Changing a nanobody against a Hint domain protein

The target is a Hedgehog/Intein (Hint) domain-containing protein from Paracoccaceae: MVTIQLHILGQEIRAMFAHTITLAPPLRRPRARKPDALQGFARDTRIATITGPRPIERIMAGDLVLDTKGQIVELRGIRKATAAIGDLVQLRAGSDEMRPERDLTVGAGQKLGLRDWRSDLIFGKPCLIASRNMVDGQSVRSISATGLLYQLIFDTDVVIVANGLAALVKQSAH

The starting nanobody, numbered sequentially along its chain: DVQLVESGGGLVQPGGSLRLSCAASESISGFFFMAWYRQGPGEQRELVAVITLSGITNYADSVKGRFTISRDNAKNMVYLLMSNLRPEDTAVYYCNRNSEGPWGQGTQVTVSS

Predicted complex (target, then binder):
Amino acid sequence: MVTIQLHILGQEIRAMFAHTITLAPPLRRPRARKPDALQGFARDTRIATITGPRPIERIMAGDLVLDTKGQIVELRGIRKATAAIGDLVQLRAGSDEMRPERDLTVGAGQKLGLRDWRSDLIFGKPCLIASRNMVDGQSVRSISATGLLYQLIFDTDVVIVANGLAALVKQSAH
Amino acid sequence: DVQLVESGGGLVQPGGSLRLSCAASESISGFFFMAWYRQGPGEQRELVAVITLSGITNYADSVKGRFTISRDNAKNMVYLLMSNLRPEDTAVYYCNRNSEGPWGQGTQVTVSS
């Protein structure tokens, strides 16, 4: 087997070199990534489930959550993480499409979408913006406090509905 | 803020059909979901059917193949066509946008001989 390399800053080769160097590069994720900003939801966030919206602190592994397409996805677990000062964003409730139905506090890396976005007709998923990039100092504010965030665990990445907004739940390698 | 008025319930024999309607006081074209729930005596409210803005539907296993949800965004209406009704379908039926409230009064469906 012959492979040529590019490392991670890029390794790979991978390939393949005809017969010289048998360096099996380690599996590398792209190393240019900064740590992702924290995702997750504060307590009292309402998650759409097959029995209606539920406070996130009252759902558990095995519960059946609805994605933005109305499909049922089984929750595998919940992780809790403490957000540092500067890692929280609050969105005030409101009637326009970028505002949740209830006040929503999330990690600064939490990606959110519009209430009435038609992403399944155009992209197969909603157009999503990290909450830190939504801060305007009025209806969306960075919070100068620490706080507990709930992080939902599914088998794959899922776009759920949280307080009426689309919210991407990424599954990280952990 | 959005008021929802359910209608179309009644007494029906097993095997019969009913069509429930839900009239909304405001536009429903901005909601990800419209849904029908039901609650039997002493039971928790359970989701029966859900329809997305794009028209994708999902149903509780107990009603699959018998019930059909639809929405008419131009008329601000949501419907539930119920066929082949069974006594265990007896409940108060509610529509909602998959939110905690407010809930309407619901419409009673009673299936009995």
């Amino acid at each position: 087997m012959v492979t040529i390399q590019l490392h991670i800053l890029g390794q790979e080769i991978r390939a393949m070199f005809a017969h010289t160097i048998t360096l099996a590069p380690p599996l590398r994720r792209p190393r240019a990534r900064k740590p992702d900003a924290l995702q997750g939801f504060a307590r009292d966030t309402r998650i759409a489930t097959i029995t209606g919206p539920r406070p996130i602190e009252r759902i558990m592994a095995g519960d059946l959550v609805l994605d933005t397409k109305g499909q049922i996805v089984e929750l595998r677990g919940i992780r809790k993480a403490t957000a540092a000062i500067g890692d929280l964003v609050q969105l005030r409730a409101g009637s326009d499409e970028m505002r949740p139905e209830r006040d929503l506090t999330v990690g600064a890396g939490q990606k959110l979408g519009l209430r009435d976005w038609r992403s399944d007709l155009i992209f197969g998923k909603p157009c999503l913006i990290a909450s830190r990039n939504m801060v305007d100092g009025q209806s969306v504010r960075s919070i100068s406090a620490t706080g507990l965030l709930y992080q939902l665990i599914f088998d794959t990445d899922v776009v759920i509905v949280a307080n009426g907004l689309a919210a991407l739940v990424k599954q990280s390698a952990h | 803020d959005v008021q929802l008025v359910e209608s179309g319930g009644g007494l029906v024999q097993p095997g019969g059909s009913l069509r429930l309607s839900c009239a909304a006081s405001e536009s429903i074209s901005g909601f990800f979901f419209m849904a029908w729930y039901r609650q039997g005596p002493g039971e928790q409210r359970e989701l029966v059917a859900v329809i997305t803005l794009s028209g994708i539907t999902n149903y509780a296993d107990s009603v699959k193949g018998r019930f059909t949800i639809s929405r008419d965004n131009a008329k601000n209406m949501v419907y539930l066509l119920m066929s082949n009704l069974r006594p265990e379908d007896t409940a108060v039926y509610y529509c909602n946008r998959n939110s905690e409230g407010p809930w309407g009064q619901g419409t009673q469906v009673t299936v009995s001989s």

Every structure and effect here is a prediction, with no binding measurements behind it.

What happens with F33L, when the binder's Phe33 in CDR1 rests against the target's Ala48, Thr68 and Val161? Predicted binding is reduced, and the variant has no reliable placement. Leucine probably covers this largely nonpolar patch less fully than an aromatic ring.

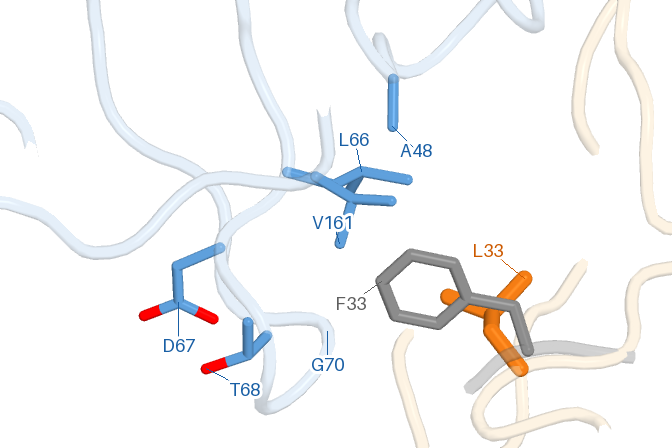
F33L overlaid on the earlier pose near Ala48, Thr68 and Val161, with the old side chain gray, the new orange and target residues blue. Here and below, any dashes link polar atoms that lie close in one sampled model; the discussion ignores those that don't recur across predictions.

How about T52E, N58W and E100W together? In CDR2, Thr52 touches target Lys69 and Asn58 hydrogen-bonds to the Gly70 backbone, while Glu100 in CDR3 forms salt bridges with target Arg46 and Arg102. The predicted effect is negative, leaving the pose uncertain. Lost polar contacts or added bulk could be responsible.

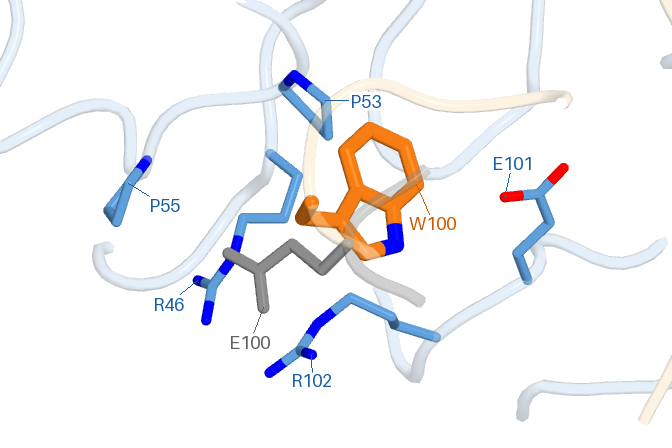
E100W overlaid on the earlier pose near Arg46, Pro53 and Arg102.

What do T52L and I56T do, given that both original residues lean on target Lys69? They are predicted to diminish binding, and no dependable complex emerges. Either may disturb the fit around the lysine's long hydrocarbon stem.

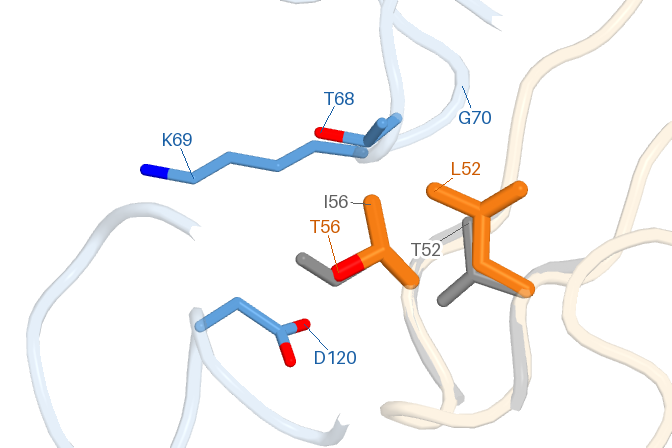
T52L and I56T overlaid on the earlier pose around Lys69.

And N58E alone, replacing the amide that bonds to the target's Gly70 backbone? This is a predicted loss, with no clear docking position. Glutamate is longer and normally cannot donate a hydrogen bond, so it probably cannot keep that link.

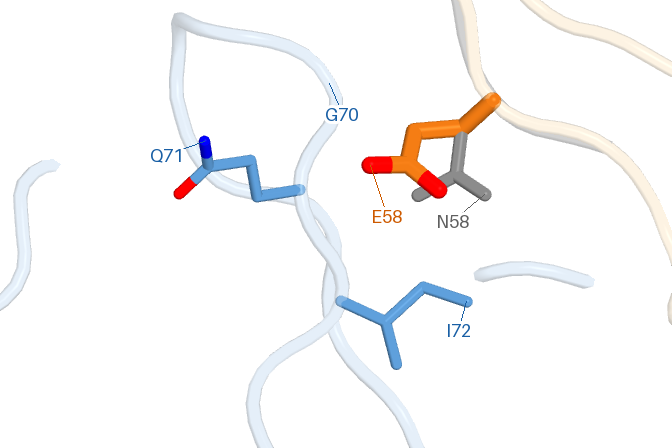
N58E overlaid on the earlier pose beside Gly70, Gln71 and Ile72.

What follows from F32W, N58S and E100L? Phe32 lies against target Thr68, Arg115, Val161, Leu165 and Ala166, Asn58 holds Gly70, and Glu100 pairs with Arg46 and Arg102. Predicted binding is weaker and the placement doubtful. A larger ring, a shorter polar group and a missing charge are all possible causes.

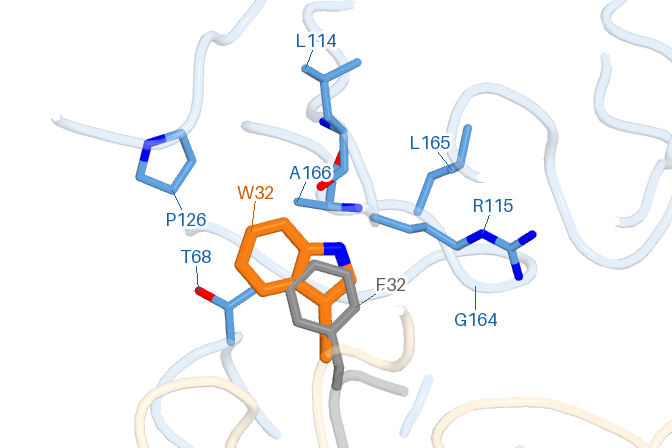
F32W near Thr68, Arg115, Leu165 and Ala166.

Does L53I matter, where the CDR2 leucine touches target Asp116? Predicted binding is improved, and this variant becomes the current lead. Ile53 meets target Arg115 instead, though binder Leu47 loses its backbone hydrogen bond to Ile50, and Phe33 and Tyr37 give up some packing. The contacts do not readily explain the gain.

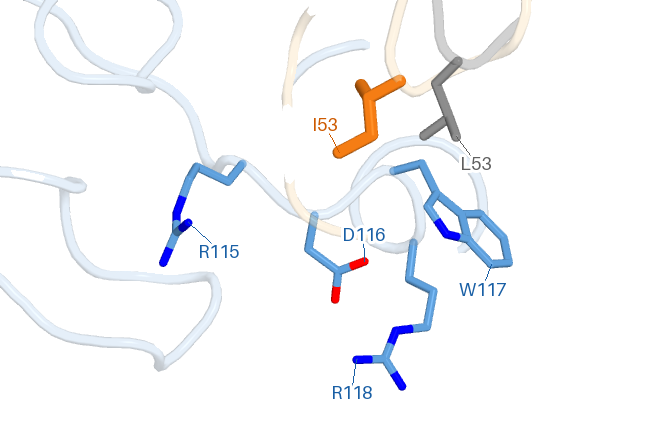
L53I beside Arg115 and Asp116.

What if G30K, F33L and E100R come together? Gly30 grazes target Glu101 and Arg115, Phe33 covers Ala48, Leu66 and Val161, and Glu100 pairs with Arg46 and Arg102. The result is a large predicted loss, without a trustworthy pose. F33L was already unfavorable alone, and the new positive charges may be repelled by the target's arginines.

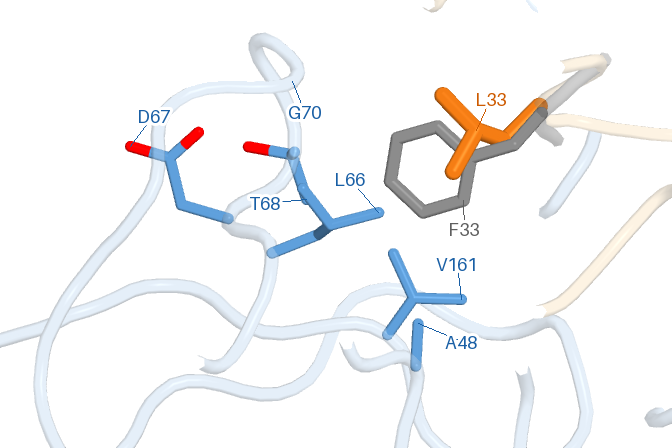
F33L overlaid on the earlier pose near Ala48, Leu66 and Val161.

What does I56L bring to the binder's contact with target Lys69? Predicted binding is much stronger, so the change is kept. Leu56 still rests on Lys69. Elsewhere, Phe32 gains a backbone hydrogen bond with target Glu101 and packing on Gly164, and Tyr37 replaces Asn98 in bonding to the target's Thr49 backbone. Moving the side chain's branch point may let the whole binder settle differently.

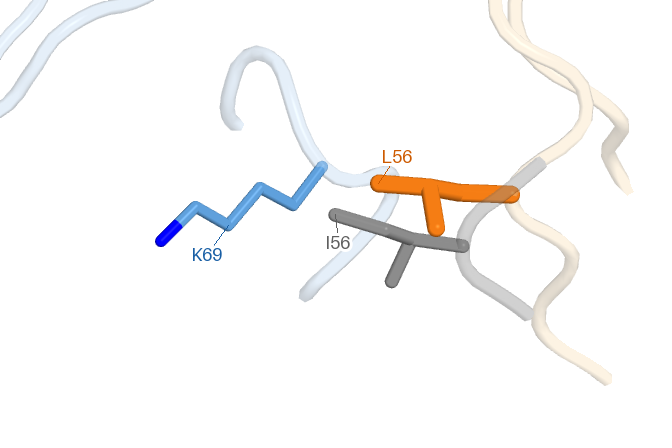
I56L beside Lys69.

How does N98D fare, with Asn98 in CDR3 lying against target Ala48? The predicted effect is strongly negative, and the binding position becomes unclear. The shape hardly changes, so the likely cost is a charge beside a nonpolar surface, or the loss of a hydrogen-bond donor.

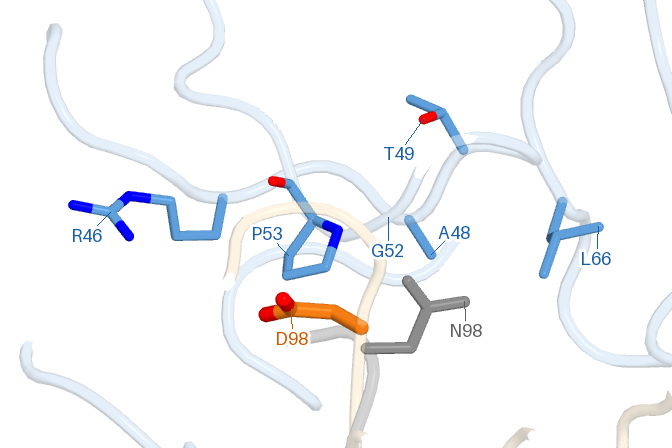
N98D overlaid on the earlier pose near Ala48 and Thr49.

What about S54D with E100M, when Ser54 touches target Trp117 and Glu100 has a salt bridge to Arg102? The pair is predicted to boost binding and joins the current lead. The pose shifts: Asp54 finds no lasting partner, while Met100 spreads across target Arg46, Ile47, Ala48, Glu101, Val161, Asn163 and Gly164. Flexible packing may outweigh the salt bridge, although neither change is tested alone.

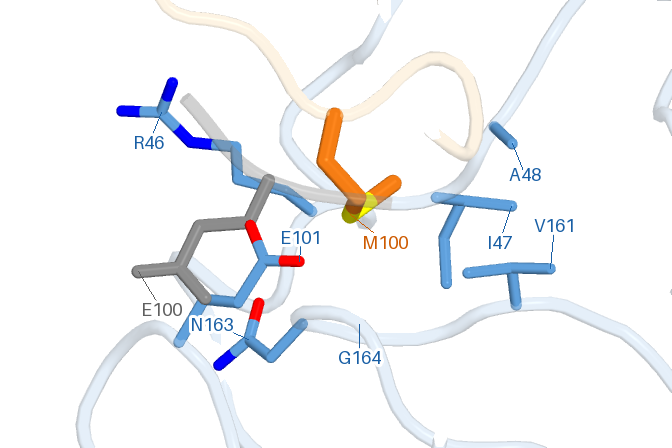
E100M near Arg46, Ala48, Glu101 and Asn163, with the old binder overlaid on the new pose.

What does N98D do in this shifted pose, where Asn98 only brushes target Ala48, Glu101, Val161 and Gly164? Predicted binding is reduced. Asp98 sits against Val161, a nonpolar neighbor that presumably offers its charge no compensation.

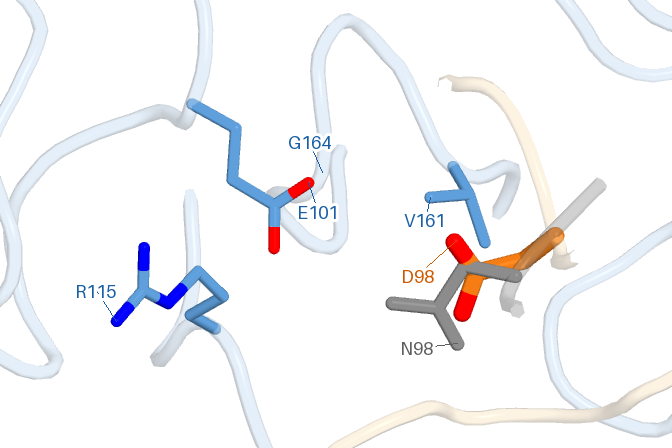
N98D near Glu101, Val161 and Gly164.

Suppose N98D is accompanied by G30N and S99A? Asn98 has those same light contacts, Gly30 skims target Arg115, Asp116 and Trp117, and Ser99 touches Ala48. Predicted binding is essentially unchanged, and the current lead stays. Asn30 hydrogen-bonds to target Glu97 and Ala99 keeps the Ala48 contact, perhaps offsetting Asp98, which now lies near the like charge of target Glu101.

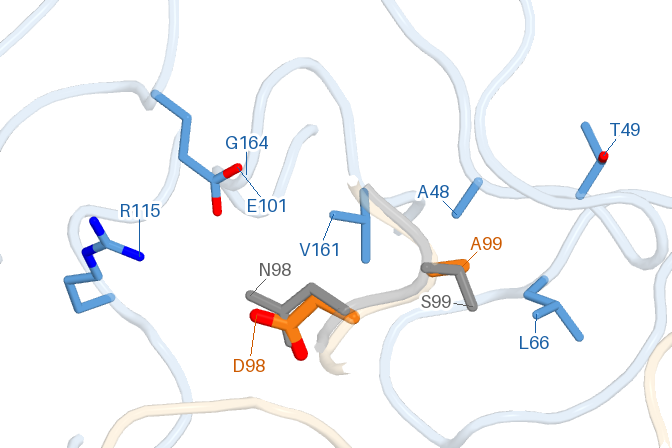
S99A and N98D near Ala48, Glu101 and Val161.

What comes of F32V, S99A and G101D? Phe32 contacts target Thr68, Leu114, Arg115, Leu165 and Ala166, Ser99 touches Ala48, and Gly101 is at the fringe of target Pro53 and Glu101. This is a predicted gain, and all three are carried forward. Val32 meets Thr68 and Val161, Ala99 stays on Ala48, and Asp101 just reaches Arg46 and Pro53. Binder Phe33 regains Ala48 and Val161, and Leu56 regains Lys69. A smaller residue 32 may help its neighbors seat, but the credit cannot be divided.

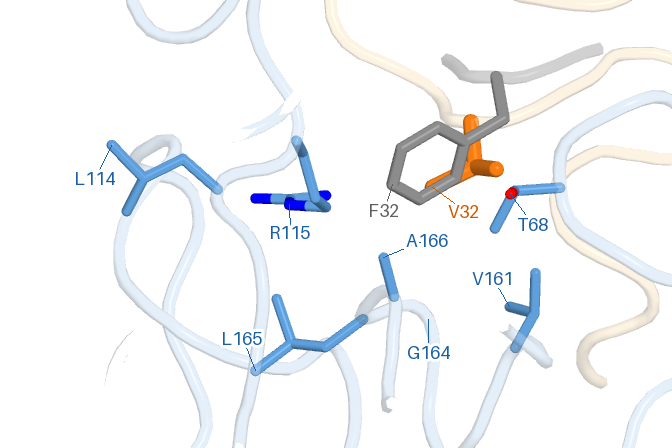
F32V near Thr68, Arg115, Val161 and Leu165.

Where do V32G, F33L and N98W lead? Val32 touches target Thr68 and Val161, Phe33 covers Ala48, Leu66 and Val161, and Asn98 now hydrogen-bonds to target Glu101 and the Gly164 backbone. Predicted binding is far weaker, with no convincing complex. The set probably thins the nonpolar packing while putting bulk where a small amide fitted.

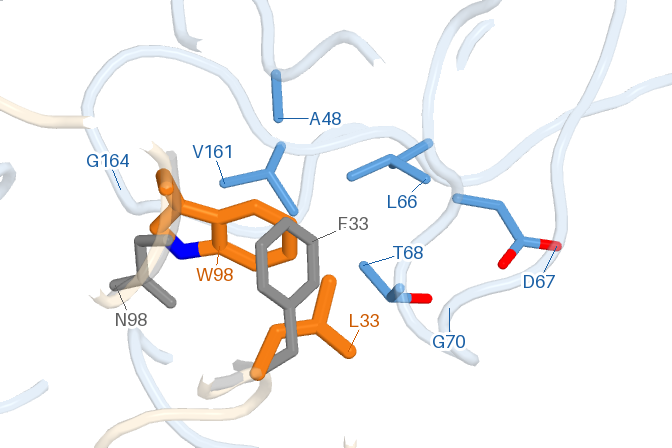
N98W and F33L near Ala48, Leu66, Val161 and Gly164.

What if L56I, M100E and D101G restore three starting residues? Leu56 rests on target Lys69, Met100 lies along Arg46, Glu101, Arg102 and Asn163, and Asp101 skirts Arg46 and Pro53. Predicted binding is sharply reduced. Ile56 hardly reaches Lys69, Gly101 only grazes Pro53, and Glu100 recovers the Arg102 salt bridge but leaves Arg46. That ion pair apparently cannot make up for what the three changes remove.

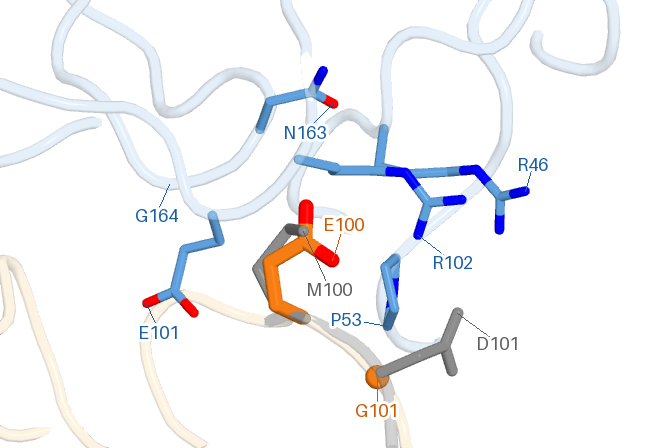
M100E and D101G near Arg46, Pro53 and Arg102.

What is the effect of V50F, where the CDR2 valine sits against target Gly70? It is predicted to diminish binding greatly. Phe50 touches Leu66 as well as Gly70, but binder Thr52 loses target Lys69. The ring may wedge the loop away from the surface.

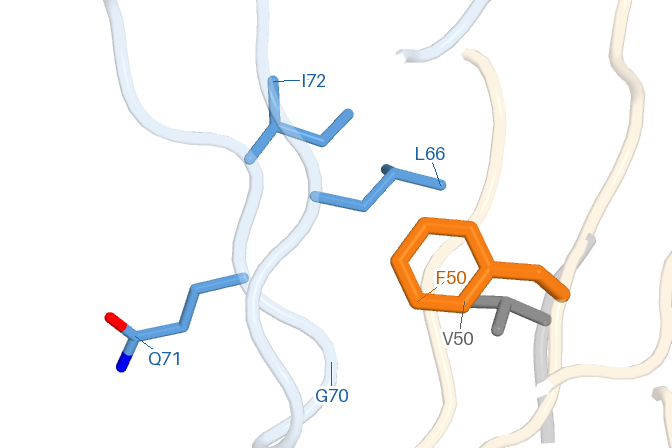
V50F near Leu66 and Gly70.

The best design overall carries F32V, L53I, S54D, I56L, S99A, E100M and G101D. Its predicted binding is much stronger than the starting nanobody's, and its interface is modelled with confidence: DVQLVESGGGLVQPGGSLRLSCAASESISGFVFMAWYRQGPGEQRELVAVITIDGLTNYADSVKGRFTISRDNAKNMVYLLMSNLRPEDTAVYYCNRNAMDPWGQGTQVTVSS

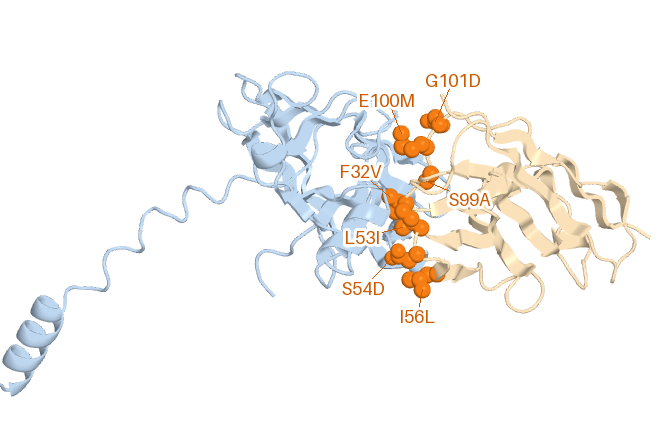
The final complex, with the target pale blue, the binder pale orange and the changed side chains as orange spheres.

So what does this target want? On its Ala48, Leu66, Thr68 and Val161 patch, the predictions favor an aromatic Phe33, flanked in the best design by the smaller Val32 and Ala99. Around target Lys69 and Gly70 they favor a compact Val50, leucine at 56 and a hydrogen-bonding Asn58, with Thr52 retained. Isoleucine is preferred at 53, near target Arg115 and Asp116.

In CDR3 they favor a neutral amide at 98, which bonds to target Glu101 and Gly164, while binder Arg97 forms a salt bridge with that same glutamate. A flexible Met100 lies along target Arg46, Arg102 and Asn163, though its support comes only from combined changes. Framework residues Tyr37, Gln44, Leu47 and Trp103, never varied here, hold the target's stretch from Thr49 to Pro53.

The predictions argue against leucine at 33, a bulky ring at 50, and negative charge at 58 or 98. They also favor attention to shape, since leucine and isoleucine, identical in size, are not interchangeable at either 53 or 56.